Antibody Fv designs against a rhamnogalacturonan lyase domain-containing protein

The target is a rhamnogalacturonan lyase domain-containing protein from a Planctomycetota bacterium, possibly just one domain of it.

Target sequence, whose residues carry no prefix: MKRVALWAVAVSGLGLAFFTGSEAAGGGGTGTVKGVLKSPYVRLAEGVAFIERVDGLKFEPPPKNPVMDQKNKIFTPHLLPVLAGTTVDFPNTDDVRHSVFSRPGSKSPFNLGQYDAGVVKQVKFEEVGVTHLGCNIHSEMSGYIVVCQNPYFAVTDRKGEFTIPDVPAGSFKLTFFHEKIQAVALDVTVEAGKETSVEFANLKRK

Starting Fv, with heavy (H:) and light (L:) chains each numbered sequentially: VH: EVQLVESGGNLVQPGGSLRLSCEVSGFTVSDKDMSWVRQAPGQGLEWLSIINLNGETNYAESVKDRFTISRPDSKNTLYLQMNSLRAEDTGTYFCARSRISNTQGLDVWGQGTTVTVSS VL: DIQMTQSPSSLSASVGDRVTITCQASQDVGWFVNWYQQKPGKAPKLLIYGTTLLNTGVSSKFSGSGSGTHFTLTISSLQPEDIATYYCQQFNSDSSSFGGGTKVEIK

The two are predicted to dock like this:
């Protein structure tokens, strides 16, 4: 939907009189949250930083389903964050049979059973929480689906760094999940048009 | 309000056919895994069939090749086509919706429709 | 097909008693076991899914445990409204089976 953003130019003495169009979708503008996740010894790739909760907005799943693939006997990606209500595709692009099931302790129990190379199965993830994936045929296969209440999340890169764009201005709880690290959260304040930098340092192993 | 309403149960002779309908309201039938379950008089529950999000189907061995589950796009309705009916197919037939995925149990049930197979 | 063997087939207990129902699977079903309550003339009601997880609106007097092939439903304090038949169900992947049921009555 195309919208005209604002009409601030007409009244300089008032400062705030009139906005039309697209500010209705979130109000107050957006900022960026950046940071790094590290233990005492290493920076942590394949973790996810996410805003725990954003109230007052409705979120729609992406038009293209995220993919959790099975290739070379590994789940790819190892960790996949998604918005609640998202359908995830589970193709088997390996040359052997695989299965996908949620391991005990997961938020959402499911088992897709075994299926051949080239087959695609689907799961819709409606509840916030972590799901730990396994394969009945290859017991060392492990992966994670992290279901978030909102789309403001990012996976850490090889340097343990993340960037969450377009976060509504406001105060939030920024949470980190990594399979090997104890849960941790920080309070963060996001200002429109600005970057907020954070560091999850000295993270403790589970 | 989420509702499932079965219909089409009737008295039928052995070898006959019957189609059951399950009208769905409060959600789109293709957004959930859907199952049929039956219960013979005074007996326990017997799972019969599922159709999943992908449109893939599966059946209990007792009804495989005789029963067909379907949910055609335009009607928000689940069907069970039952052929070659036998006396042991007598019972109450329920349609049911999976909670979120098929493995999370059946959280919404209809009231059932009664099928009697008798000569 | 995976068989679910439920025991006992019936039981009688006093109001306030702790009641335990068991279910054995013919093969490993992981943690994909659900429990239902069915009152006469009514459709079943989902109590527990994923062995231990309470369905929305279900009393915490119901609890589940187990894994693999052995599963248990517990009613912590039996009341007259709990008179019903209880079923376990494995729903491991795209096929399912129910246990034979346990009829629970008050002495």
């Amino acid at each position: 939907m195309k919208r005209v953003a604002l009409w601030a130019v007409a009244v300089s003495g008032l400062g705030l009189a009139f906005f039309t169009g697209s500010e209705a979708a979130g109000g107050g503008g957006t900022g960026t949250v950046k940071g790094v996740l590290k233990s005492p010894y290493v920076r942590l790739a394949e973790g996810v930083a996410f805003i725990e909760r954003v109230d007052g907005l409705k979120f729609e799943p992406p038009p293209k389903n995220p993919v959790m693939d099975q290739k070379n006997k590994i789940f790819t990606p190892h960790l996949l964050p998604v918005l609640a209500g998202t359908t995830v595709d589970f193709p088997n692009t390996d040359d052997v049979r695989h299965s996908v099931f949620s391991r005990p302790g997961s938020k959402s129990p499911f088992n897709l059973g075994q299926y051949d190379a080239g087959v695609v199965k689907q799961v819709k993830f409606e509840e916030v929480g972590v799901t730990h994936l396994g394969c009945n045929i290859h017991s060392e296969m492990s992966g994670y689906i992290v279901v978030c209440q909102n789309p403001y999340f990012a996976v850490t890169d090889r340097k343990g760094e993340f960037t969450i764009p377009d976060v509504p201005a406001g105060s939030f709880k920024l949470t980190f999940f990594h399979e090997k690290i104890q849960a941790v959260a920080l309070d963060v304040t996001v200002e429109a048009g600005k970057e907020t930098s954070v560091e999850f340092a000295n993270l403790k192993r589970k | 309000e989420v509702q499932l309403v079965e219909s089409g149960g009737n008295l039928v002779q052995p070898g006959g056919s019957l189609r059951l309908s399950c009208e769905v309201s409060g959600f789109t039938v293709s957004d959930k895994d859907m199952s049929w379950v039956r219960q013979a008089p005074g007996q326990g529950l017997e799972w019969l069939s599922i159709i999943n999000l992908n449109g893939e189907t599966n059946y209990a061995e007792s009804v495989k090749d005789r029963f067909t589950i379907s949910r055609p796009d335009s009607k928000n309705t689940l069907y069970l086509q039952m052929n070659s009916l036998r006396a042991e197919d007598t019972g109450t037939y329920f349609c049911a919706r999976s909670r979120i995925s098929n493995t999370q149990g059946l959280d919404v049930w209809g009231q059932g429709t009664t099928v009697t197979v008798s000569s | 097909d995976i068989q679910m063997t439920q025991s006992p087939s019936s039981l009688s207990a006093s109001v306030g008693d702790r009641v335990t129902i068991t279910c054995q699977a013919s093969q490993d079903v992981g943690w994909f076991v659900n429990w239902y309550q069915q009152k006469p003339g009514k459709a079943p009601k989902l109590l527990i899914y994923g062995t231990t997880l309470l369905n929305t609106g279900v009393s915490s007097k119901f609890s589940g445990s187990g894994s693999g092939t052995h599963f248990t439903l517990t009613i912590s304090s039996l009341q007259p409204e709990d008179i019903a038949t209880y079923y376990c169900q494995q729903f491991n992947s795209d096929s399912s089976s129910f246990g034979g049921g346990t009829k629970v009555e008050i002495k």

Nothing here is measured in a lab: every structure and every effect on binding is a computed prediction.

Mutant 1. H:L53T in the binder likely makes it a far poorer binder than the starting design. H:L53, in CDR-H2, only grazes target Q122 and K124, and with threonine there the model cannot place the antibody with confidence. So light a contact does not explain so large a drop. The shorter, more polar, β-branched side chain may disturb the loop itself.

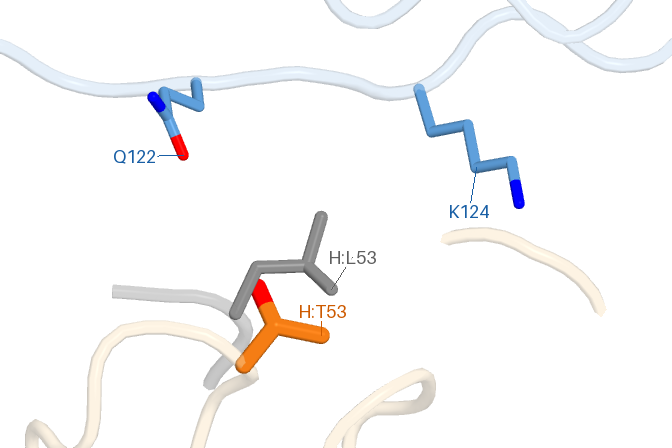
H:L53T beside target Q122 and K124, with the old side chain in gray, the new one in orange and target residues in blue. Each close-up shows one of several predicted models, with close polar atoms joined by dashes; the text follows the consensus of the predictions, so the two can differ.

Mutant 2. My guess from the modelling is that L:F32E weakens binding severely. The L:F32 ring, in CDR-L1, lies against target F101, P109, F110 and N111, a mostly nonpolar patch. The glutamate variant has no reliable pose. Burying a carboxylate among two phenylalanines and a proline would strip it of water without offering a countercharge, which probably accounts for the loss.

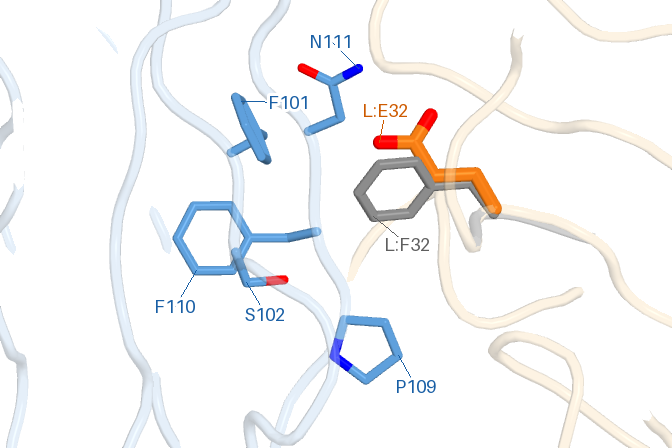
L:F32E laid onto the earlier design's pose, with target F101, P109, F110 and N111.

Mutant 3. Introducing L:F32Y into the binder sharply decreases its predicted affinity for the target. Tyrosine keeps the ring that meets F101, P109, F110 and N111 and adds only a hydroxyl, yet no convincing complex forms. Aromaticity is evidently not enough. The site may lack either the room or a hydrogen-bond partner for a polar tip.

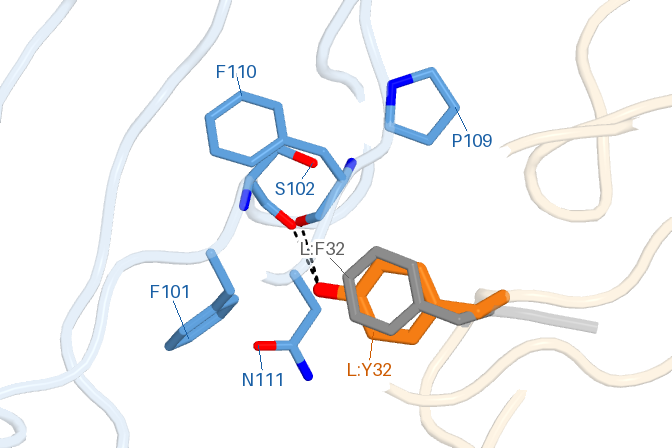
L:F32Y among target F101, S102, P109, F110 and N111.

Mutant 4. The L:W31P variant's predicted affinity for the target falls steeply. L:W31, in CDR-L1, hydrogen-bonds to the backbone of target S102 and spreads across S102, R103, P104, S106 and P109. With proline, the binding mode becomes uncertain. Proline has neither the broad indole face nor its NH donor, and it constrains the backbone, so packing, hydrogen bonding and loop shape could all suffer at once.

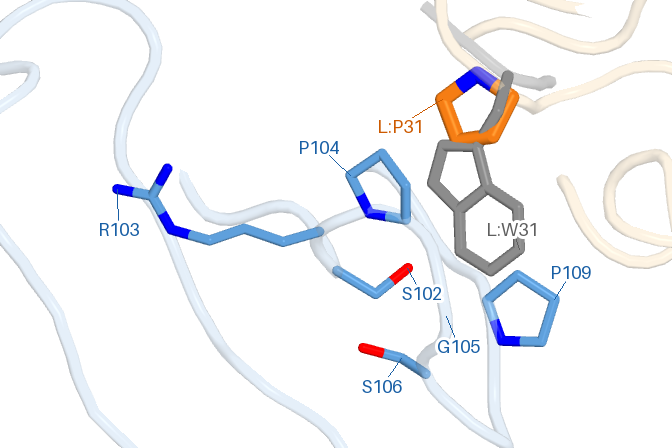
L:W31P against target S102, R103, P104, S106 and P109.

Mutant 5. What H:R99N/H:S101T/H:Q104Y/L:G50N is expected to do to binding, relative to the best design so far, is reduce it greatly. In CDR-H3, H:R99 forms a salt bridge with target E127, and both H:S101 and H:Q104 hydrogen-bond to the backbone of P109, which H:Q104 also rests against. L:G50, in CDR-L2, brushes that same proline. The variant does not dock convincingly. Asparagine cannot supply the arginine's charge, and the other three edits all add bulk near P109, but their effects cannot be separated.

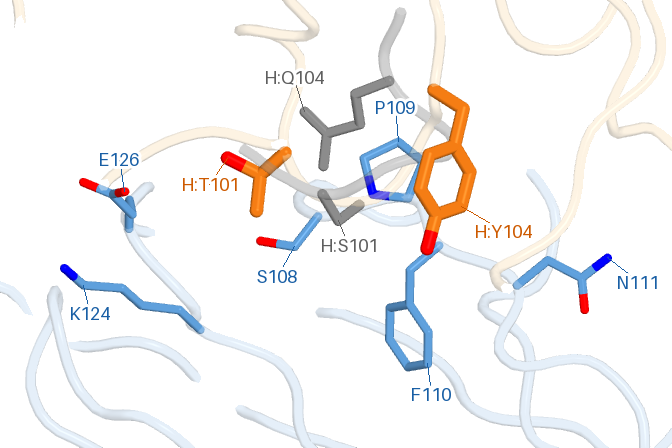
The H:S101T/H:Q104Y edits near target S108, P109, F110 and N111.

Mutant 6. For L:G50L/L:S93R, the prediction is that binding worsens greatly. Both original residues are small: L:G50 just reaches target P109, and L:S93, in CDR-L3, sits against N111. No trustworthy pose emerges with the larger pair. Leucine could crowd the proline, or arginine could be too long and too charged for the space beside N111. Either edit might be responsible.

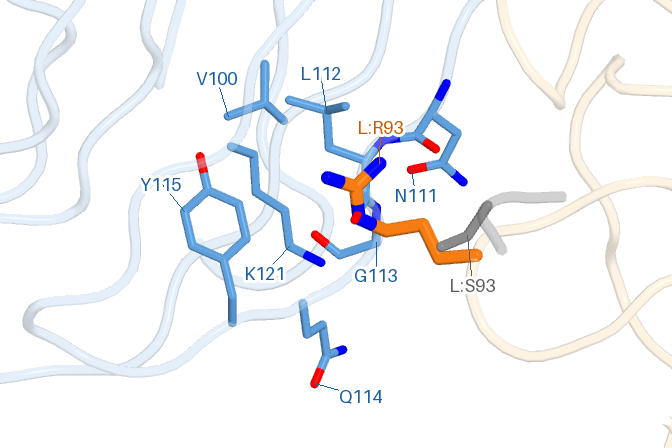
L:S93R laid onto the earlier design's pose, near target N111, L112, G113 and K121.

Mutant 7. H:N102G likely gives a better binder than the best design so far. H:N102, in CDR-H3, makes only glancing contact with target N111, and the glycine is similarly light on F110 and N111, so direct contacts do not explain the gain. Removing the side chain may let the loop bend more freely or approach more closely. In the new model, L:S93 pairs backbone to backbone with N111, hydrogen-bonds to the L112 backbone and leans on L112. H:N102G is carried forward.

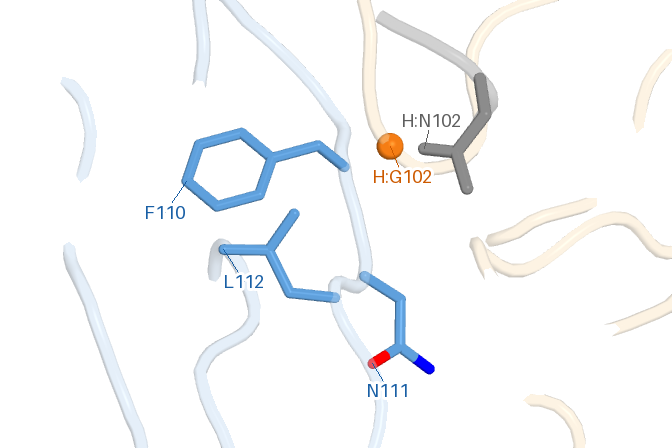
H:N102G near target F110, N111 and L112, with the old binder laid onto the new pose.

Mutant 8. Going by the model, I expect H:G102A/L:S93P to weaken binding drastically. H:G102 skims target F110 and N111, while L:S93 holds the backbone of N111 and L112. The double mutant leaves the pose unresolved. Proline lacks both a backbone NH and a hydroxyl, so it is poorly equipped to replace that serine, and alanine puts a side chain back where removing one helped. Both are plausible causes, and neither is isolated.

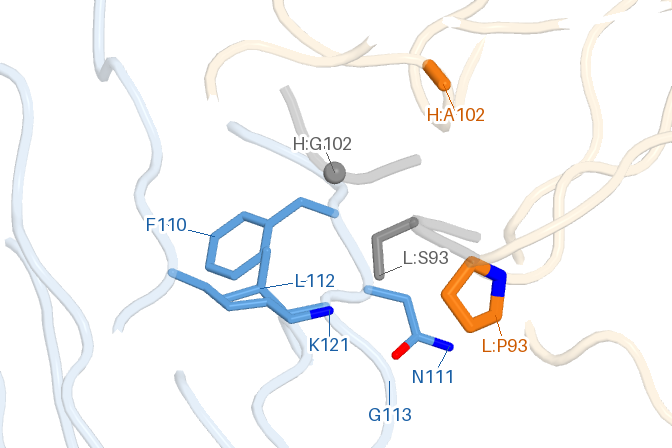
H:G102A/L:S93P beside target F110, N111 and L112.

Mutant 9. Introducing H:R99G/L:S93K lowers the computed affinity by a wide margin. Glycine removes the side chain that pairs with target E127, and lysine puts a long cation where serine fits against N111 and L112. The model finds no dependable placement. Both positions have now changed in several mutants with large losses, though always alongside other edits, so the case against each remains circumstantial.

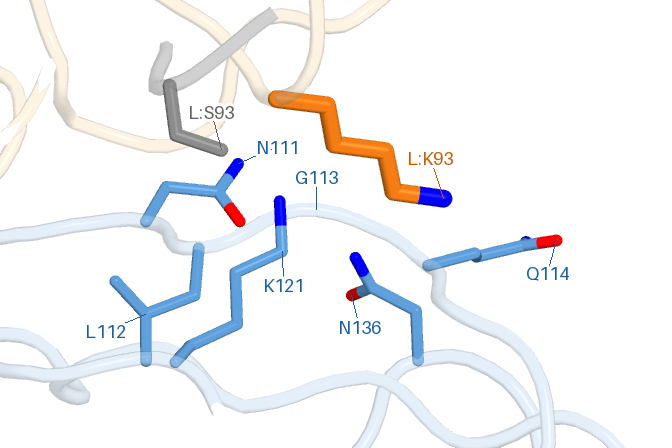
L:S93K laid onto the earlier design's pose, near target N111, L112, G113 and K121.

Mutant 10. The H:E56D variant's predicted affinity for the target is about maintained. H:E56, in CDR-H2, forms a salt bridge with target K121, whereas the aspartate, one methylene shorter, makes no stable contact. This bridge seems to contribute little, as is common for ion pairs that compete with water. The edit brings no gain, and H:E56 stays.

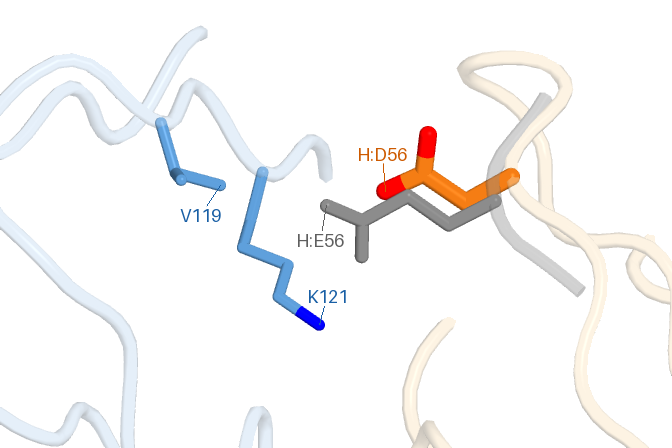
H:E56D near target V119 and K121.

Mutant 11. The expected effect of H:N58H/H:I100F/L:G30L/L:L53K, relative to the best design so far, is to improve binding. L:G30, in CDR-L1, has no steady contact, but leucine reaches target F101, a natural nonpolar partner. In CDR-L2, L:L53 lies on P109, while the longer lysine instead donates a hydrogen bond to the S106 backbone. In CDR-H3, H:I100 rests on S108 and its phenylalanine replacement on E127. Position H:58, in CDR-H2, goes from no lasting contact to a faint one with K121. Elsewhere, H:S101 picks up packing with V123 as H:L53 gives it up. The added reach to F101 and S106 is an appealing explanation, but no single edit can take the credit. All four are carried forward.

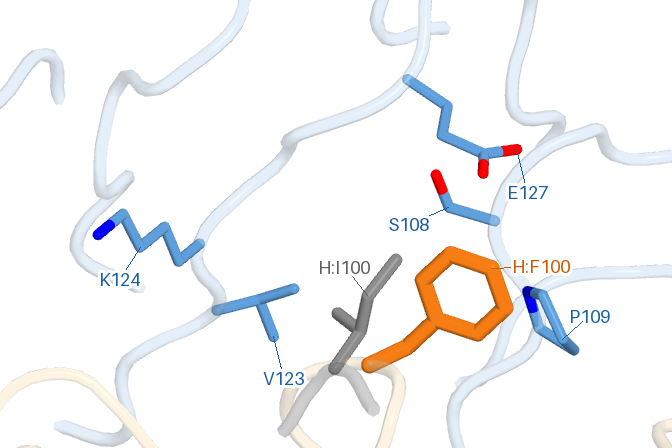
The H:I100F edit among target S108, P109, V123, K124 and E127.

Mutant 12. With H:D31Y/H:S101N, modelled binding worsens greatly. Position H:31, in CDR-H1, only brushes target K124 as either residue, although tyrosine removes a negative charge near that lysine. H:S101 now lies against V123 and K124 and hydrogen-bonds to the K124 backbone; asparagine keeps only the V123 contact. The backbone hydrogen bond that H:G102 makes with N111 in the best design so far also goes. New packing of H:L53 on Q122 and V123, and of H:F100 on E126, evidently does not compensate. Weaker engagement around K124 may contribute, but the blame cannot be divided between the edits.

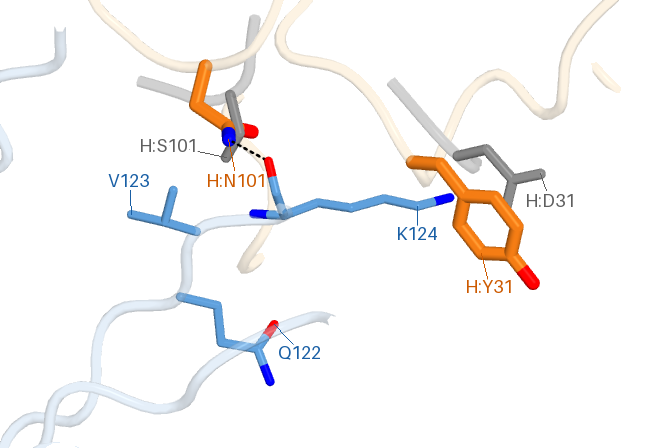
H:D31Y/H:S101N along target Q122, V123 and K124.

Mutant 13. H:S101Q in the binder is likely on par with the best design so far. Glutamine trades the serine's packing and its hydrogen bond to target K124 for faint contacts with F110, Q122, V123 and K124. Hydrogen bonds from H:N54 to V120 and from H:G102 to N111 disappear, as does L:N92 packing on N111. In return, H:Q104 regains its hydrogen bond and packing at P109, and H:F100 meets E126. These shifts appear to cancel, which suggests that the lost K124 and N111 bonds do not by themselves explain mutant 12. H:S101 is retained.

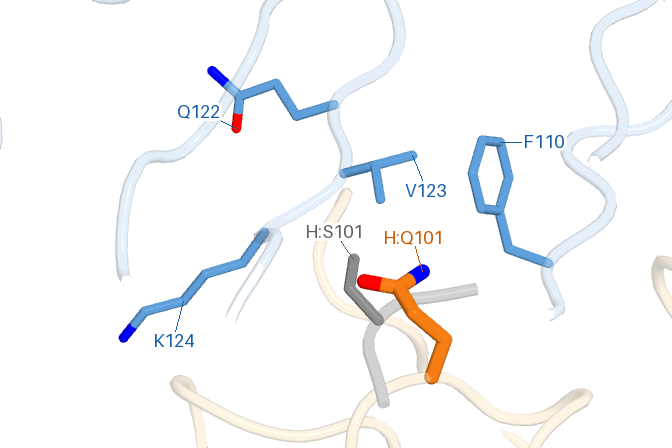
H:S101Q near target F110, Q122, V123 and K124.

Mutant 14. My guess, on the computed evidence, is that L:F32M/L:N92E strengthens binding. Methionine keeps the phenylalanine's contacts with target P109, F110 and N111 but gives up F101. In CDR-L3, L:E92 sits against N111 just as the asparagine does. L:W31 extends its packing to S108, while the hydrogen bonds from H:N54 to V120 and from H:G102 to N111 are lost. Unlike glutamate or tyrosine at L:32, methionine brings no strongly polar tip, and its flexibility may let the neighboring tryptophan settle. The contacts give no clear account of the gain, however, and L:N92E could equally be its source. Both edits are carried forward.

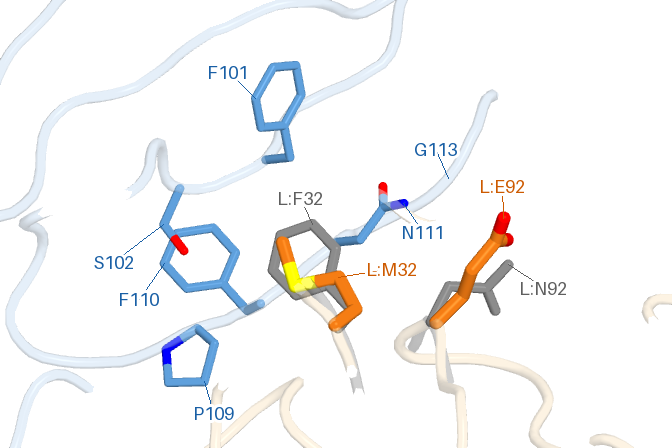
L:F32M/L:N92E beside target F101, P109, F110 and N111.

Mutant 15. Introducing H:S101R/L:K53F greatly decreases predicted affinity. H:S101 lies on target V123 and K124 and bonds to the K124 backbone, and L:K53 bonds to the S106 backbone. The variant has no well-defined pose. Phenylalanine cannot donate the lysine's hydrogen bond, although leucine also manages without it in earlier designs. Since glutamine is tolerated at H:101, any trouble from arginine may come from its extra reach or its positive charge beside K124. The two edits are not tested apart.

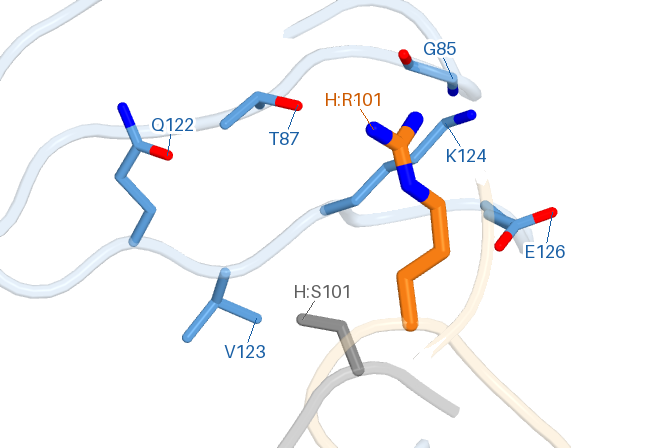
H:S101R laid onto the earlier design's pose, near target Q122, V123, K124 and E126.

Mutant 16. The H:F100Y/H:G102N/L:M32H/L:K53N variant's expected affinity drops heavily. Beforehand, H:F100 covers target S108 and E127, H:G102 skims P109 through N111, L:M32 lies on those same residues, and L:K53 reaches the S106 backbone. Afterwards the complex cannot be modelled with confidence. H:G102N reverses an edit that helped alone, and histidine puts a polar group where glutamate and tyrosine fare badly. These are the leading suspects, though the added hydroxyl at H:100 and the shorter side chain at L:53 may also matter.

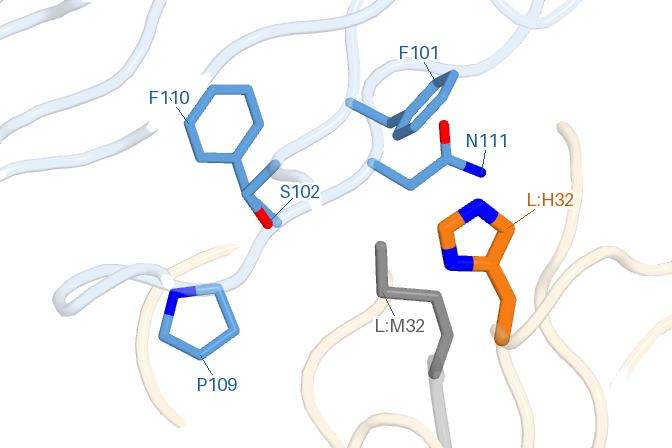
The L:M32H edit among target F101, S102, P109, F110 and N111.

The best design overall is mutant 14, which carries H:N58H/H:I100F/H:N102G/L:G30L/L:F32M/L:L53K/L:N92E. It has a confidently modelled interface and is predicted to bind far better than the starting design.

Final sequence: VH: EVQLVESGGNLVQPGGSLRLSCEVSGFTVSDKDMSWVRQAPGQGLEWLSIINLNGETHYAESVKDRFTISRPDSKNTLYLQMNSLRAEDTGTYFCARSRFSGTQGLDVWGQGTTVTVSS VL: DIQMTQSPSSLSASVGDRVTITCQASQDVLWMVNWYQQKPGKAPKLLIYGTTKLNTGVSSKFSGSGSGTHFTLTISSLQPEDIATYYCQQFESDSSSFGGGTKVEIK

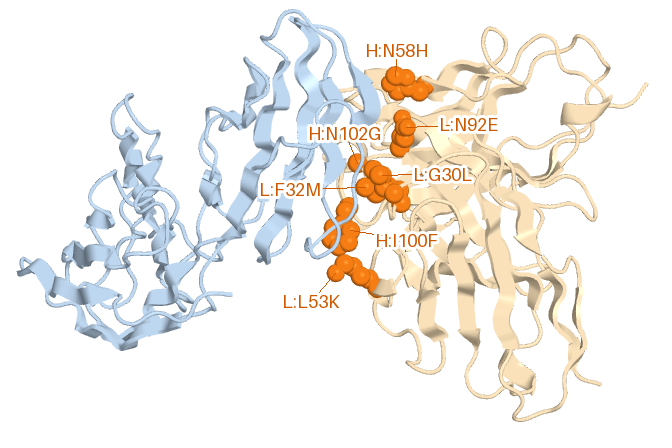
The whole final complex, with the target in pale blue, the binder in pale orange and side chains that differ from the start as orange spheres.

The predictions favor a binder centered on the target stretch from F101 to L112, especially P109, F110 and N111. L:W31 covers the loop and bonds to the S102 backbone, L:M32 supplies nonpolar packing, and L:Y49, L:F91 and H:T103 gather around P109. The best-supported choices are tryptophan at L:31, phenylalanine or methionine at L:32, glycine at H:102 and, for less obvious reasons, leucine at H:53. Support for L:L30 on F101, L:K53 at the S106 backbone, H:F100 on S108 and E127, and L:E92 on N111 comes only from combined edits.

Around that center, the models favor a small serine at L:93 for backbone pairing with N111, and serine or glutamine at H:101 beside V123 and K124. Complementary charges complete the interface: H:R99 with E127, H:K32 with E126, and H:E56 and L:D94 with K121, although the H:E56 bridge appears dispensable. The clearest things to avoid are charged or polar-tipped side chains at L:32, proline at L:31, threonine at H:53 and asparagine at H:102. On weaker evidence, the predictions also argue against adding bulk at L:50, putting proline or a long cation at L:93, and removing H:R99.